Substitutions in a nanobody designed against a GIY-YIG domain protein

The target is a GIY-YIG domain-containing protein from Bacteroidota, possibly a single domain of it: MEYVVYILYSRRFDKTYVGCTSSIISRFHSHNTYATKGWTVRYRPWEVIHIAFFDTKPEALSKEKWFKTGAGRRHKDTLVQAFLKSN

The starting nanobody, numbered sequentially along its chain, is: QVQLQESGGGLVQAGGSLRLSCAVSGSTFSKYGLGWYRQAPGKQREFVASIFYANSIQYRDSVKGRFTISRDNAKNTVYLQMNSLKPEDTAVYYCNAFYLFVEGGLTAARYWGQGTQVTVSS

This is the structural model for those sequences.
């Protein structure tokens, strides 16, 4: 089973969200449309700016955790800038 | 519908190099996430590399520093430059496109090519 670490960006509020799932389609739809609570609802709409693929859950969880470190946050900032230049 | 066609595979000696190409048909190439997977006989298909935007690149740890993924939006093509090849890199390599589309609701699709054989002899 494949696991995905994804980064969403809210252009309107300049916010990012890092998540991990084995079902990116359902999770993205929930963040942008169906969920009625949670702080991600507050910052809709979201766009996907990064997707990383992993063969195992531990690898995916390790990467998700890394994005929350200082180094990971710096990398996330570069991904946002690249997205804004392309869009 | 998106169609993907890989090319550039072949037989190479260990230490050698190959460049894989994947032509991607269909509109809006620039919006796809693109990647490479591989499958050796008797093993599960495994992730190799992906590119979503210029800075959104990921490599499998065992290929990092040896393989480089890139894309040419003008030619609707994604590449995998494979250097310092090892026998354990022997596999069928598959091109992959991943697409998220939000208009009127969430739509996502994943498209695969037919694969190209890479064989690295010792």
């Amino acid at each position: 089973m494949e696991y995905v670490v994804y980064i969403l960006y809210s252009r309107r509020f300049d916010k990012t969200y890092v998540g991990c799932t084995s079902s990116i389609i359902s999770r993205f739809h929930s963040h942008n449309t169906y969920a009625t609570k949670g702080w991600t609802v507050r910052y809709r709409p979201w766009e996907v700016i990064h997707i990383a693929f992993f063969d195992t859950k531990p690898e995916a969880l390790s990467k998700e955790k890394w994005f929350k470190t200082g180094a990971g946050r710096r990398h996330k900032d570069t991904l946002v800038q690249a997205f804004l230049k392309s869009n | 519908q998106v169609q993907l066609q890989e090319s550039g595979g072949g037989l190479v000696q260990a230490g050698g190099s190959l460049r894989l190409s994947c032509a991607v048909s269909g509109s809006t190439f620039s919006k796809y996430g693109l990647g490479w997977y591989r499958q050796a006989p008797g093993k599960q298909r495994e992730f190799v590399a992906s590119i979503f935007y210029a800075n959104s690149i990921q490599y499998r740890d065992s290929v990092k520093g040896r393989f480089t993924i890139s894309r040419d939006n003008a030619k609707n093509t994604v590449y995998l430059q494979m250097n310092s090849l090892k026998p354990e890199d022997t596999a069928v390599y598959y091109c992959n496109a991943f697409y998220l589309f939000v208009e009127g609701g969430l739509t996502a699709a994943r498209y695969w090519g037919q694969g190209t054989q890479v064989t690295v002899s010792s």

Every structure and effect described here comes from computer prediction, and none has been measured.

The first step makes two substitutions in the binder's CDR2, Tyr53→Asn and Ser56→Leu. Tyr53 rests against the target's Ile49 and Phe83, and Ser56 forms a hydrogen bond with the target's His50. The pair comes out behind in the prediction and is dropped. The variant cannot be placed reliably on the target, so neither new side chain has contacts to interpret. Losing an aromatic surface and a hydroxyl together may remove too much support.

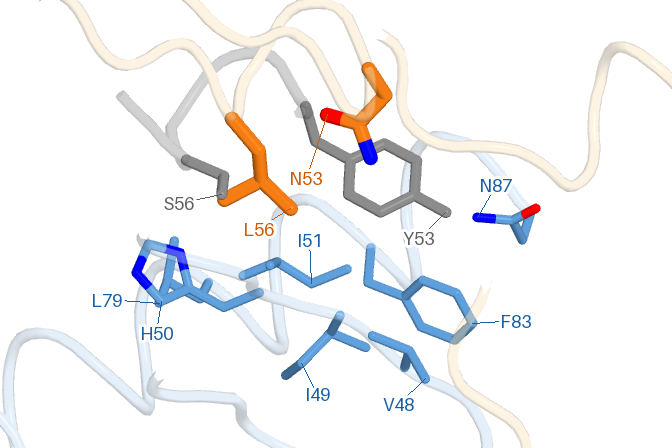
Tyr53→Asn and Ser56→Leu near target Ile49, His50 and Phe83, with old side chains gray, new ones orange and target residues blue. These views use one predicted model apiece and draw its polar contacts as dashes; the text goes by what most predictions agree on, which may be fewer bonds.

The next step, again from the starting design, combines Phe52→Leu and Asn55→Ala in CDR2. Phe52 lies on the target's strand residues Val48 and Ile49, while Asn55 meets Ala82 in a target helix. The result is expected to be a stronger binder and becomes the best design so far. Leu52 keeps the same partners, and Ala55 only grazes target Leu79 and Ala82. The binder's Tyr53 gains hydrogen bonds to the backbone of target Ile49 and Leu79, plus contact with Ala82. Smaller neighbors may let it settle closer, though neither substitution can be credited alone.

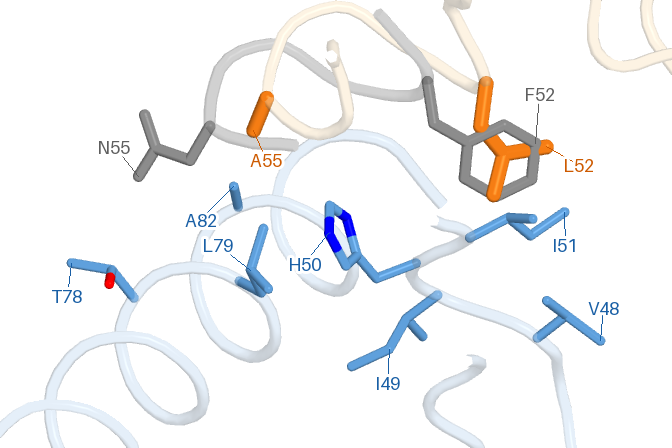
Phe52→Leu and Asn55→Ala beside target Val48, Ile49, Leu79 and Ala82.

On this background, Tyr53→Asn returns alongside Ala109→Val in CDR3. Tyr53 holds its new hydrogen bonds and touches target Ile49, Ala82 and Phe83, whereas Ala109 merely brushes target His29. This variant comes out ahead in the prediction, and both substitutions are carried forward. Asn53 keeps only a slight touch on Ile49, but Val109 lies against target His31 and the binder moves into a different pose. Framework Arg45 now meets target Arg27, Leu106 pairs backbone to backbone with target Tyr34, and Thr107 hydrogen-bonds to target Thr33. These gains plausibly outweigh the tyrosine's lost contacts.

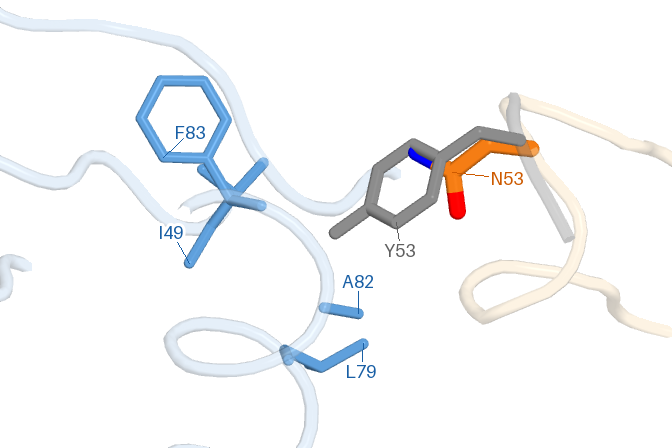
Tyr53→Asn with target Ile49, Leu79, Ala82 and Phe83.

Val102→Thr comes next, at a CDR3 position that now sits against the target's Leu8 and Trp46. A weaker binder is predicted, so valine stays. Threonine keeps both partners and even adds a hydrogen bond to the Trp46 backbone. However, the binder repositions and loses the recently gained contacts with target Arg27, Tyr34 and Thr33. A hydroxyl in this hydrophobic spot seems to favor an arrangement that costs more than the new bond returns.

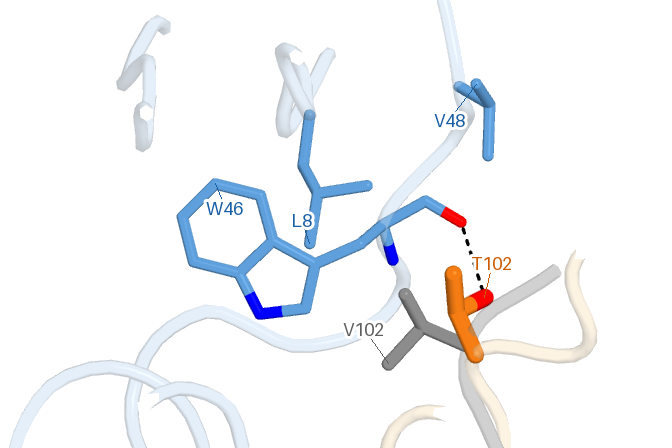
Val102→Thr next to target Leu8, Trp46 and Val48.

The following step pairs Val102→Thr with Ala108→Ser, also in CDR3. Val102 covers target Leu8 and Trp46, and Ala108 makes a backbone-to-backbone hydrogen bond with target Asn32. The pair falls far behind in the prediction and is discarded. Thr102 bonds to the Trp46 backbone but gives up its packing, while Ser108 turns to target Ile24 and the Ile25 backbone. The contacts with target Arg27, Tyr34 and Thr33 disappear again. Since Thr102 alone does less harm, the serine probably adds a penalty.

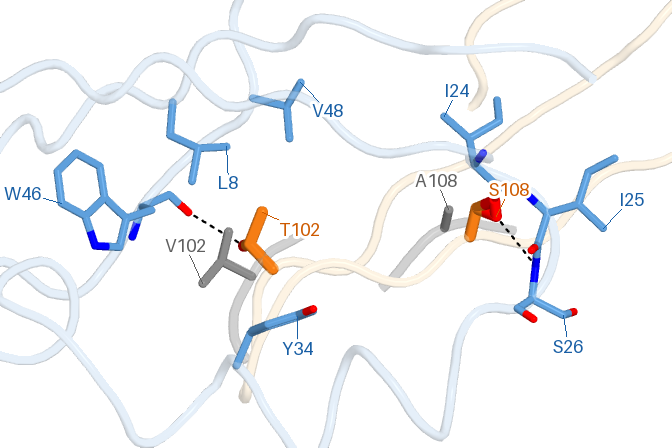
Val102→Thr and Ala108→Ser among target Leu8, Ile24, Ile25 and Trp46.

Ala108→Ser is then tried with Leu34→Met in CDR1. Ala108 has its backbone bond to target Asn32, and the binder's Leu34 makes no consistent contact with the target. This design is expected to bind more weakly and is set aside. Met34 also stays clear of the target, and Ser108 bonds to the backbone of target Ile24 as the binder moves and loses the same Arg27, Tyr34 and Thr33 contacts. The hydroxyl may draw CDR3 out of register, although an indirect effect of methionine remains possible.

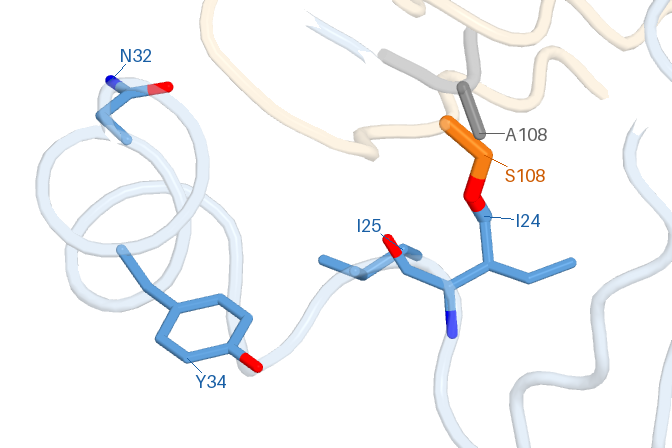
Ala108→Ser with target Ile24, Ile25, Asn32 and Tyr34.

Another step brings Ser56→Glu in CDR2 and Arg110→Ser in CDR3. Ser56 touches and hydrogen-bonds to target His50. Arg110 forms a salt bridge with target Glu2, leans on Phe53 and pairs with the Ser30 backbone. The prediction puts this variant behind, and neither substitution is kept. Glu56 hardly reaches His50. Ser110 preserves the Ser30 pairing and bonds to the backbone of target Ile25, but cannot replace the charge. Some new contacts elsewhere apparently fail to repay the lost polar interactions.

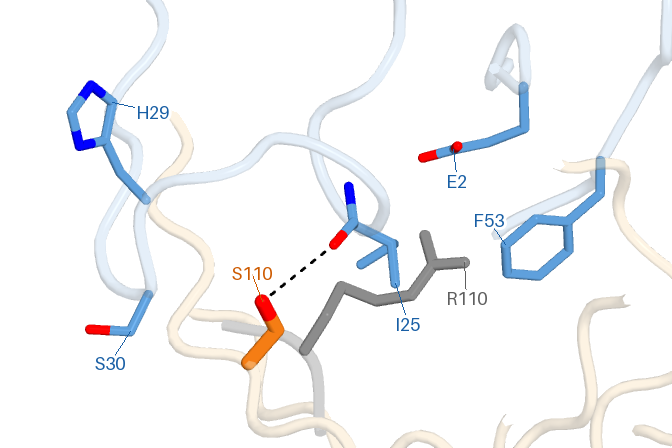
Arg110→Ser near target Glu2, Ile25, Ser30 and Phe53.

Phe98→Trp and Leu106→Phe enlarge two hydrophobic residues of CDR3. Phe98 sits on target Ile51 and Phe53, and Leu106 lies against target Tyr6 and Tyr34 while pairing with the Tyr34 backbone. Predicted binding is weaker, leaving the best design so far unchanged. Trp98 retains its partners, but Phe106 loses its own and only skims target His29, Asn32 and Thr33. The binder's Leu52 also lets go of target His50 and Ile51. A rigid ring may fit poorly at 106, though tryptophan could share the blame.

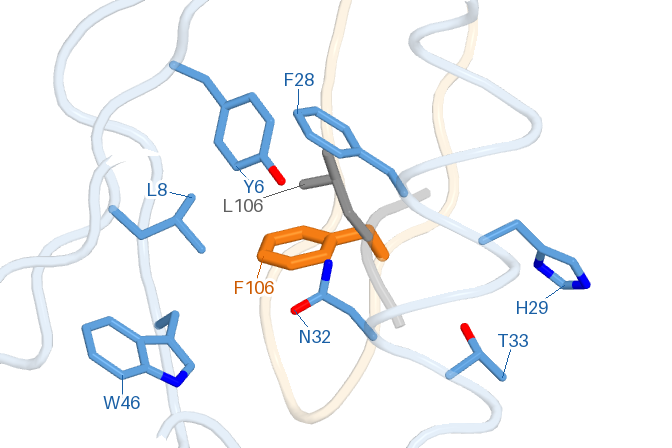
Leu106→Phe with target Tyr6, His29, Asn32 and Thr33.

The next step joins Leu106→Met to Arg110→Ser. Leu106 contacts target Tyr6 and Tyr34, and Arg110 contacts target Glu2, Ser30 and Phe53. The combination comes out behind in the prediction and is not retained. Flexible Met106 keeps leucine's interactions and reaches target Leu8 as well, whereas Ser110 has only the backbone pairing with Ser30. Losing arginine's salt bridge and its contact with Phe53 is the likelier cause, although neither substitution is tested alone.

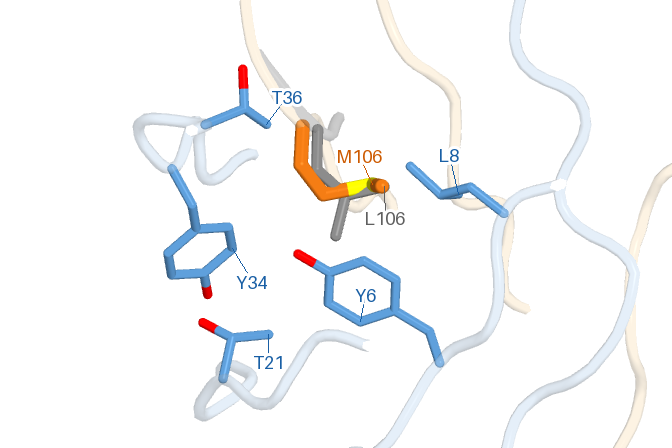
Leu106→Met beside target Tyr6, Leu8 and Tyr34.

Ala108→Val is tested by itself, at the position whose backbone pairs with target Asn32. It is expected to weaken binding, so alanine remains. Val108 makes only glancing contact with target Ile25, the Asn32 bond is gone, and the displaced binder loses its contacts with target Arg27, Tyr34 and Thr33. Hydrophobic valine and polar serine both accompany a loss of the Asn32 bond, which suggests that the backbone pairing leaves little room beyond a methyl group.

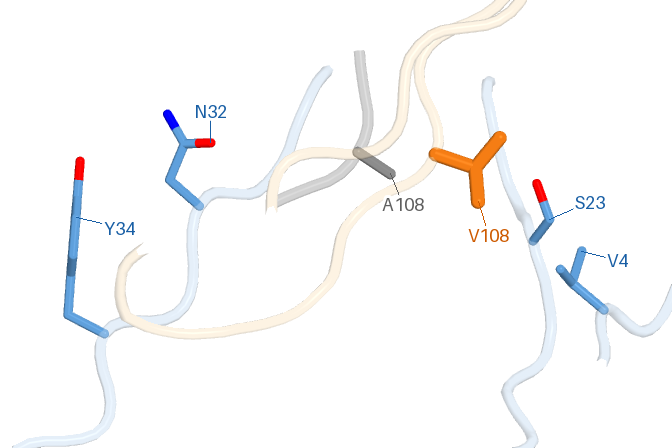
Ala108→Val with target Val4, Ser23, Asn32 and Tyr34.

Two conservative CDR3 substitutions follow, Leu100→Ile and Thr107→Ser. Leu100 rests on target Val48 and Ile51, while Thr107 touches target His31 and hydrogen-bonds to Thr33. In the prediction the variant trails the best design so far and is dropped. Ile100 keeps both partners, but Ser107 has only a faint contact with target Ile24. The binder's Ala108 and Val109 also lose target Asn32 and His31. Threonine's methyl group may help hold this stretch in place, though a contribution from isoleucine cannot be excluded.

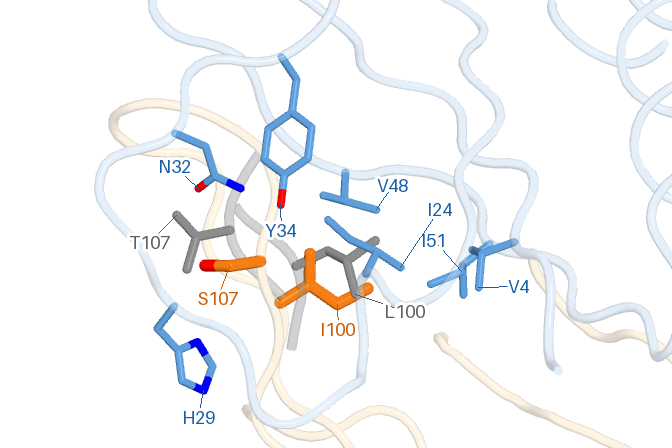
Leu100→Ile and Thr107→Ser among target Ile24, Asn32, Val48 and Ile51.

Val109→Asn replaces the CDR3 side chain that lies against target His31. The expected result is a weaker binder, and valine is kept. Asn109 finds no lasting partner, and the binder slides away from its contacts with target Arg27, Tyr34 and Thr33. Those contacts first appear in the step that introduces Val109, so a compact hydrophobic group against the histidine ring probably helps sustain the whole arrangement.

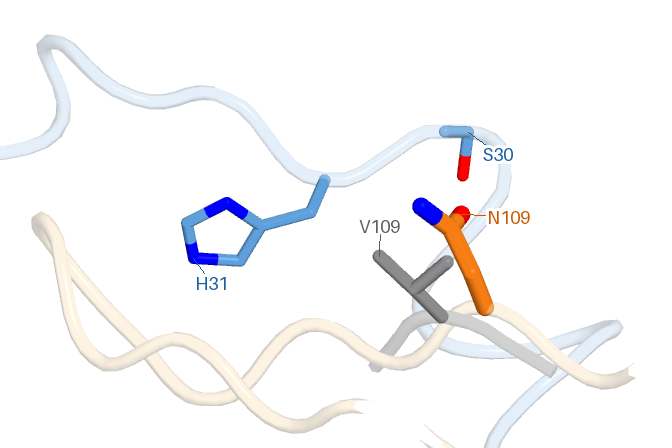
Val109→Asn next to target Ser30 and His31.

The next step combines Ser56→Thr with Phe98→Ile. Ser56 hydrogen-bonds to target His50, and Phe98 covers target Ile51 and Phe53. This pair comes out behind in the prediction and goes no further. Thr56 still touches His50 but without the hydrogen bond, while Ile98 loses Phe53 and scarcely reaches Ile51. Either loss could account for the result, since a hydroxyl needs the right geometry and isoleucine has less reach than an aromatic ring.

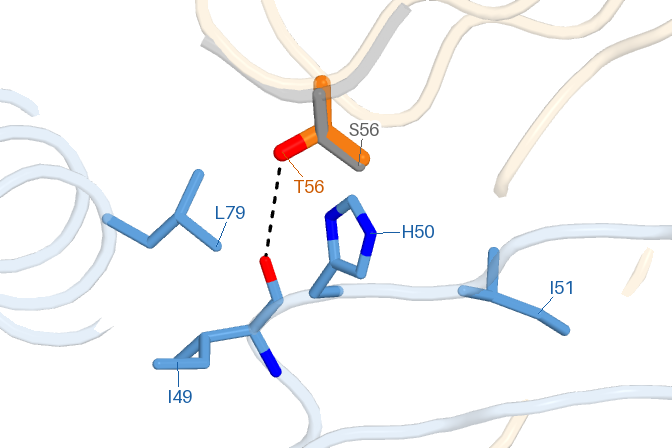
Ser56→Thr with target Ile49, His50 and Ile51.

Phe101→Met alters a CDR3 residue that only brushes target Val48. The prediction places it behind, so phenylalanine stays. Met101 has no persistent contact with the target. So small a change at the interface does not explain the result well, and the ring may instead help shape the loop.

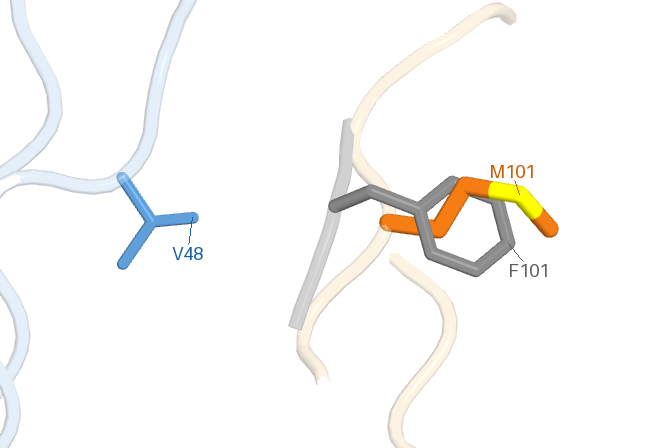
Phe101→Met near target Val48.

Leu52→Gly is then combined with Val109→Asn. Leu52 lies along target Ile49, His50 and Ile51, and Val109 sits against target His31. The variant is expected to be a much weaker binder and is discarded. Neither new residue holds on to the target, and the binder moves, losing contacts with target Arg27 and Tyr34 as well as the packing of its Ser56 against His50. The drop exceeds that for Asn109 alone, suggesting that leucine's cover over the target strand matters too.

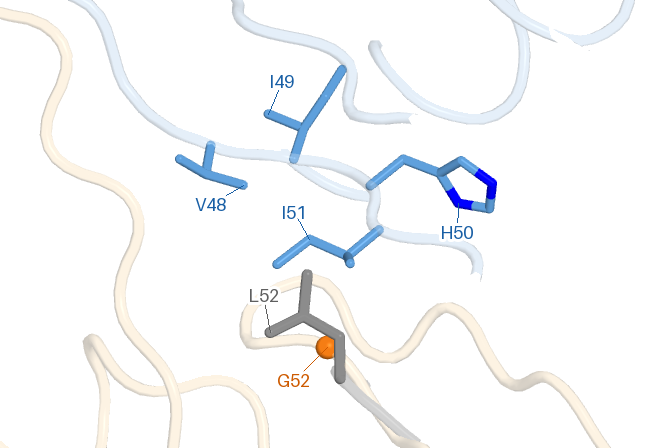
Leu52→Gly beside target Val48, Ile49, His50 and Ile51.

Leu34→Met reappears, this time with Phe101→Ile. The binder's Leu34 has no regular target partner, and Phe101 lightly touches target Val48. Together they come out behind in the prediction, and neither is adopted. Both new side chains stay off the target, yet the binder changes position, Val102 loses target Trp46, and the Arg27 contact and Tyr34 backbone pairing break. The effect looks indirect, perhaps through the shape of CDR3 or the nanobody's own core.

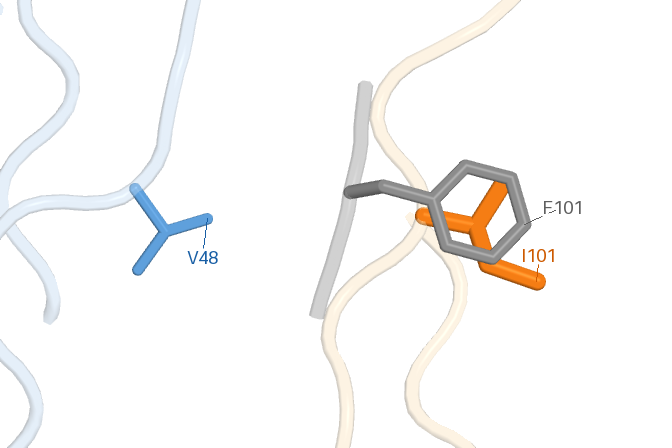
Phe101→Ile near target Val48.

Another step pairs Leu52→Gly with Ala108→Ser. Leu52 covers target Ile49 through Ile51, and Ala108 bonds to the backbone of target Asn32. This design lands far behind in the prediction and is dropped. Gly52 offers no side chain to the strand, and Ser108 only grazes target Phe28 and His29. The binder's Ser56 and Val109 also lose their packing against target His50 and His31. Weakening CDR2 and CDR3 contacts at once probably explains the size of the loss.

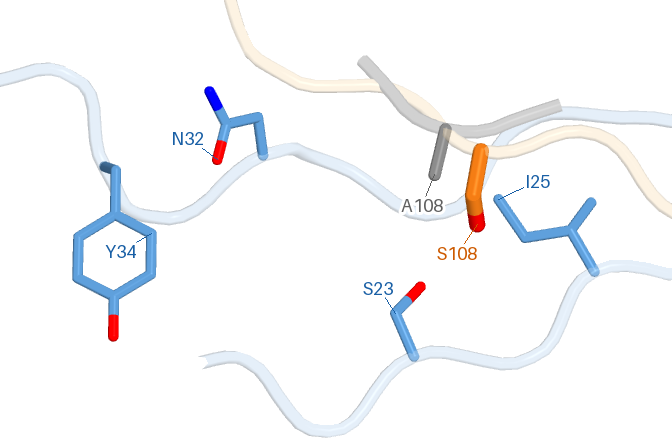
Ala108→Ser with target Ser23, Ile25, Asn32 and Tyr34.

Gly33→Ala adds a methyl group at a CDR1 position with no stable target contact. It comes out ahead in the prediction and is kept. Ala33 itself just reaches target Ile51, but the binder's Tyr37, Phe98 and Leu100 gain contacts with target Ile25, Val4 and Tyr6, respectively. Leu52 loses target Ile51, while an unfavorable approach between framework Glu46 and target Asp55 disappears. Alanine may fill a small gap or stiffen the backbone, helping nearby residues seat better.

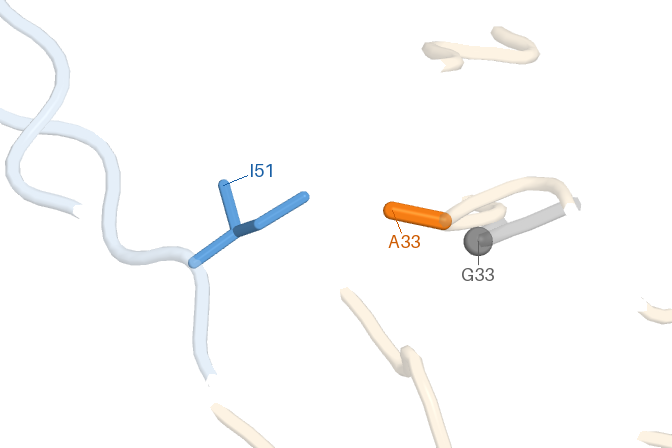
Gly33→Ala next to target Ile51.

The best design overall carries Gly33→Ala, Phe52→Leu, Tyr53→Asn, Asn55→Ala and Ala109→Val. It comes out far ahead of the starting design in the prediction, and its interface is modelled with confidence.

Its sequence is: QVQLQESGGGLVQAGGSLRLSCAVSGSTFSKYALGWYRQAPGKQREFVASILNAASIQYRDSVKGRFTISRDNAKNTVYLQMNSLKPEDTAVYYCNAFYLFVEGGLTAVRYWGQGTQVTVSS

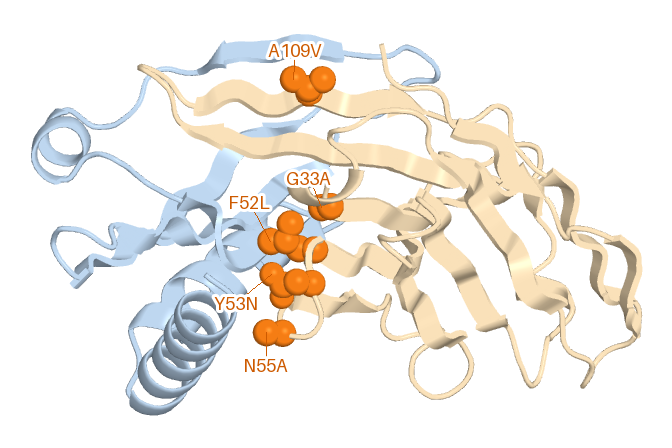
The final complex, with the target pale blue, the binder pale orange and the side chains that differ from the start as orange spheres.

For this target, the predictions favor hydrophobic cover over its strands and the adjoining Trp46. Binder Phe98 meets target Val4, Ile51 and Phe53, Leu100 meets Tyr6, Val48 and Ile51, and Val102 meets Leu8 and Trp46. Leucine at binder position 52 covers target Ile49 and His50, and alanine is preferred to glycine at 33. The binder's Tyr53 contacts with the target helix appear dispensable once Val109 is present.

The predictions also favor keeping CDR3 in register with target residues 30 to 34. That means an aliphatic side chain at binder position 106, threonine at 107, alanine at 108 and valine at 109. Binder Arg110 supplies a positive charge for target Glu2, and Ser56 a small hydroxyl for target His50. The framework adds contacts not tested by substitution, including Arg60 with target Asp55, and Arg45 and Trp112 with target Ile25 and Arg27.

The predictions disfavor polar side chains at binder positions 102 and 109, serine or valine at 108, glycine at 52, and replacing Phe101. Paired substitutions also argue, less firmly, against a ring at 106 or a small residue at 110. A new hydrogen bond is seldom favored when it comes at the price of the backbone pairing between CDR3 and the target.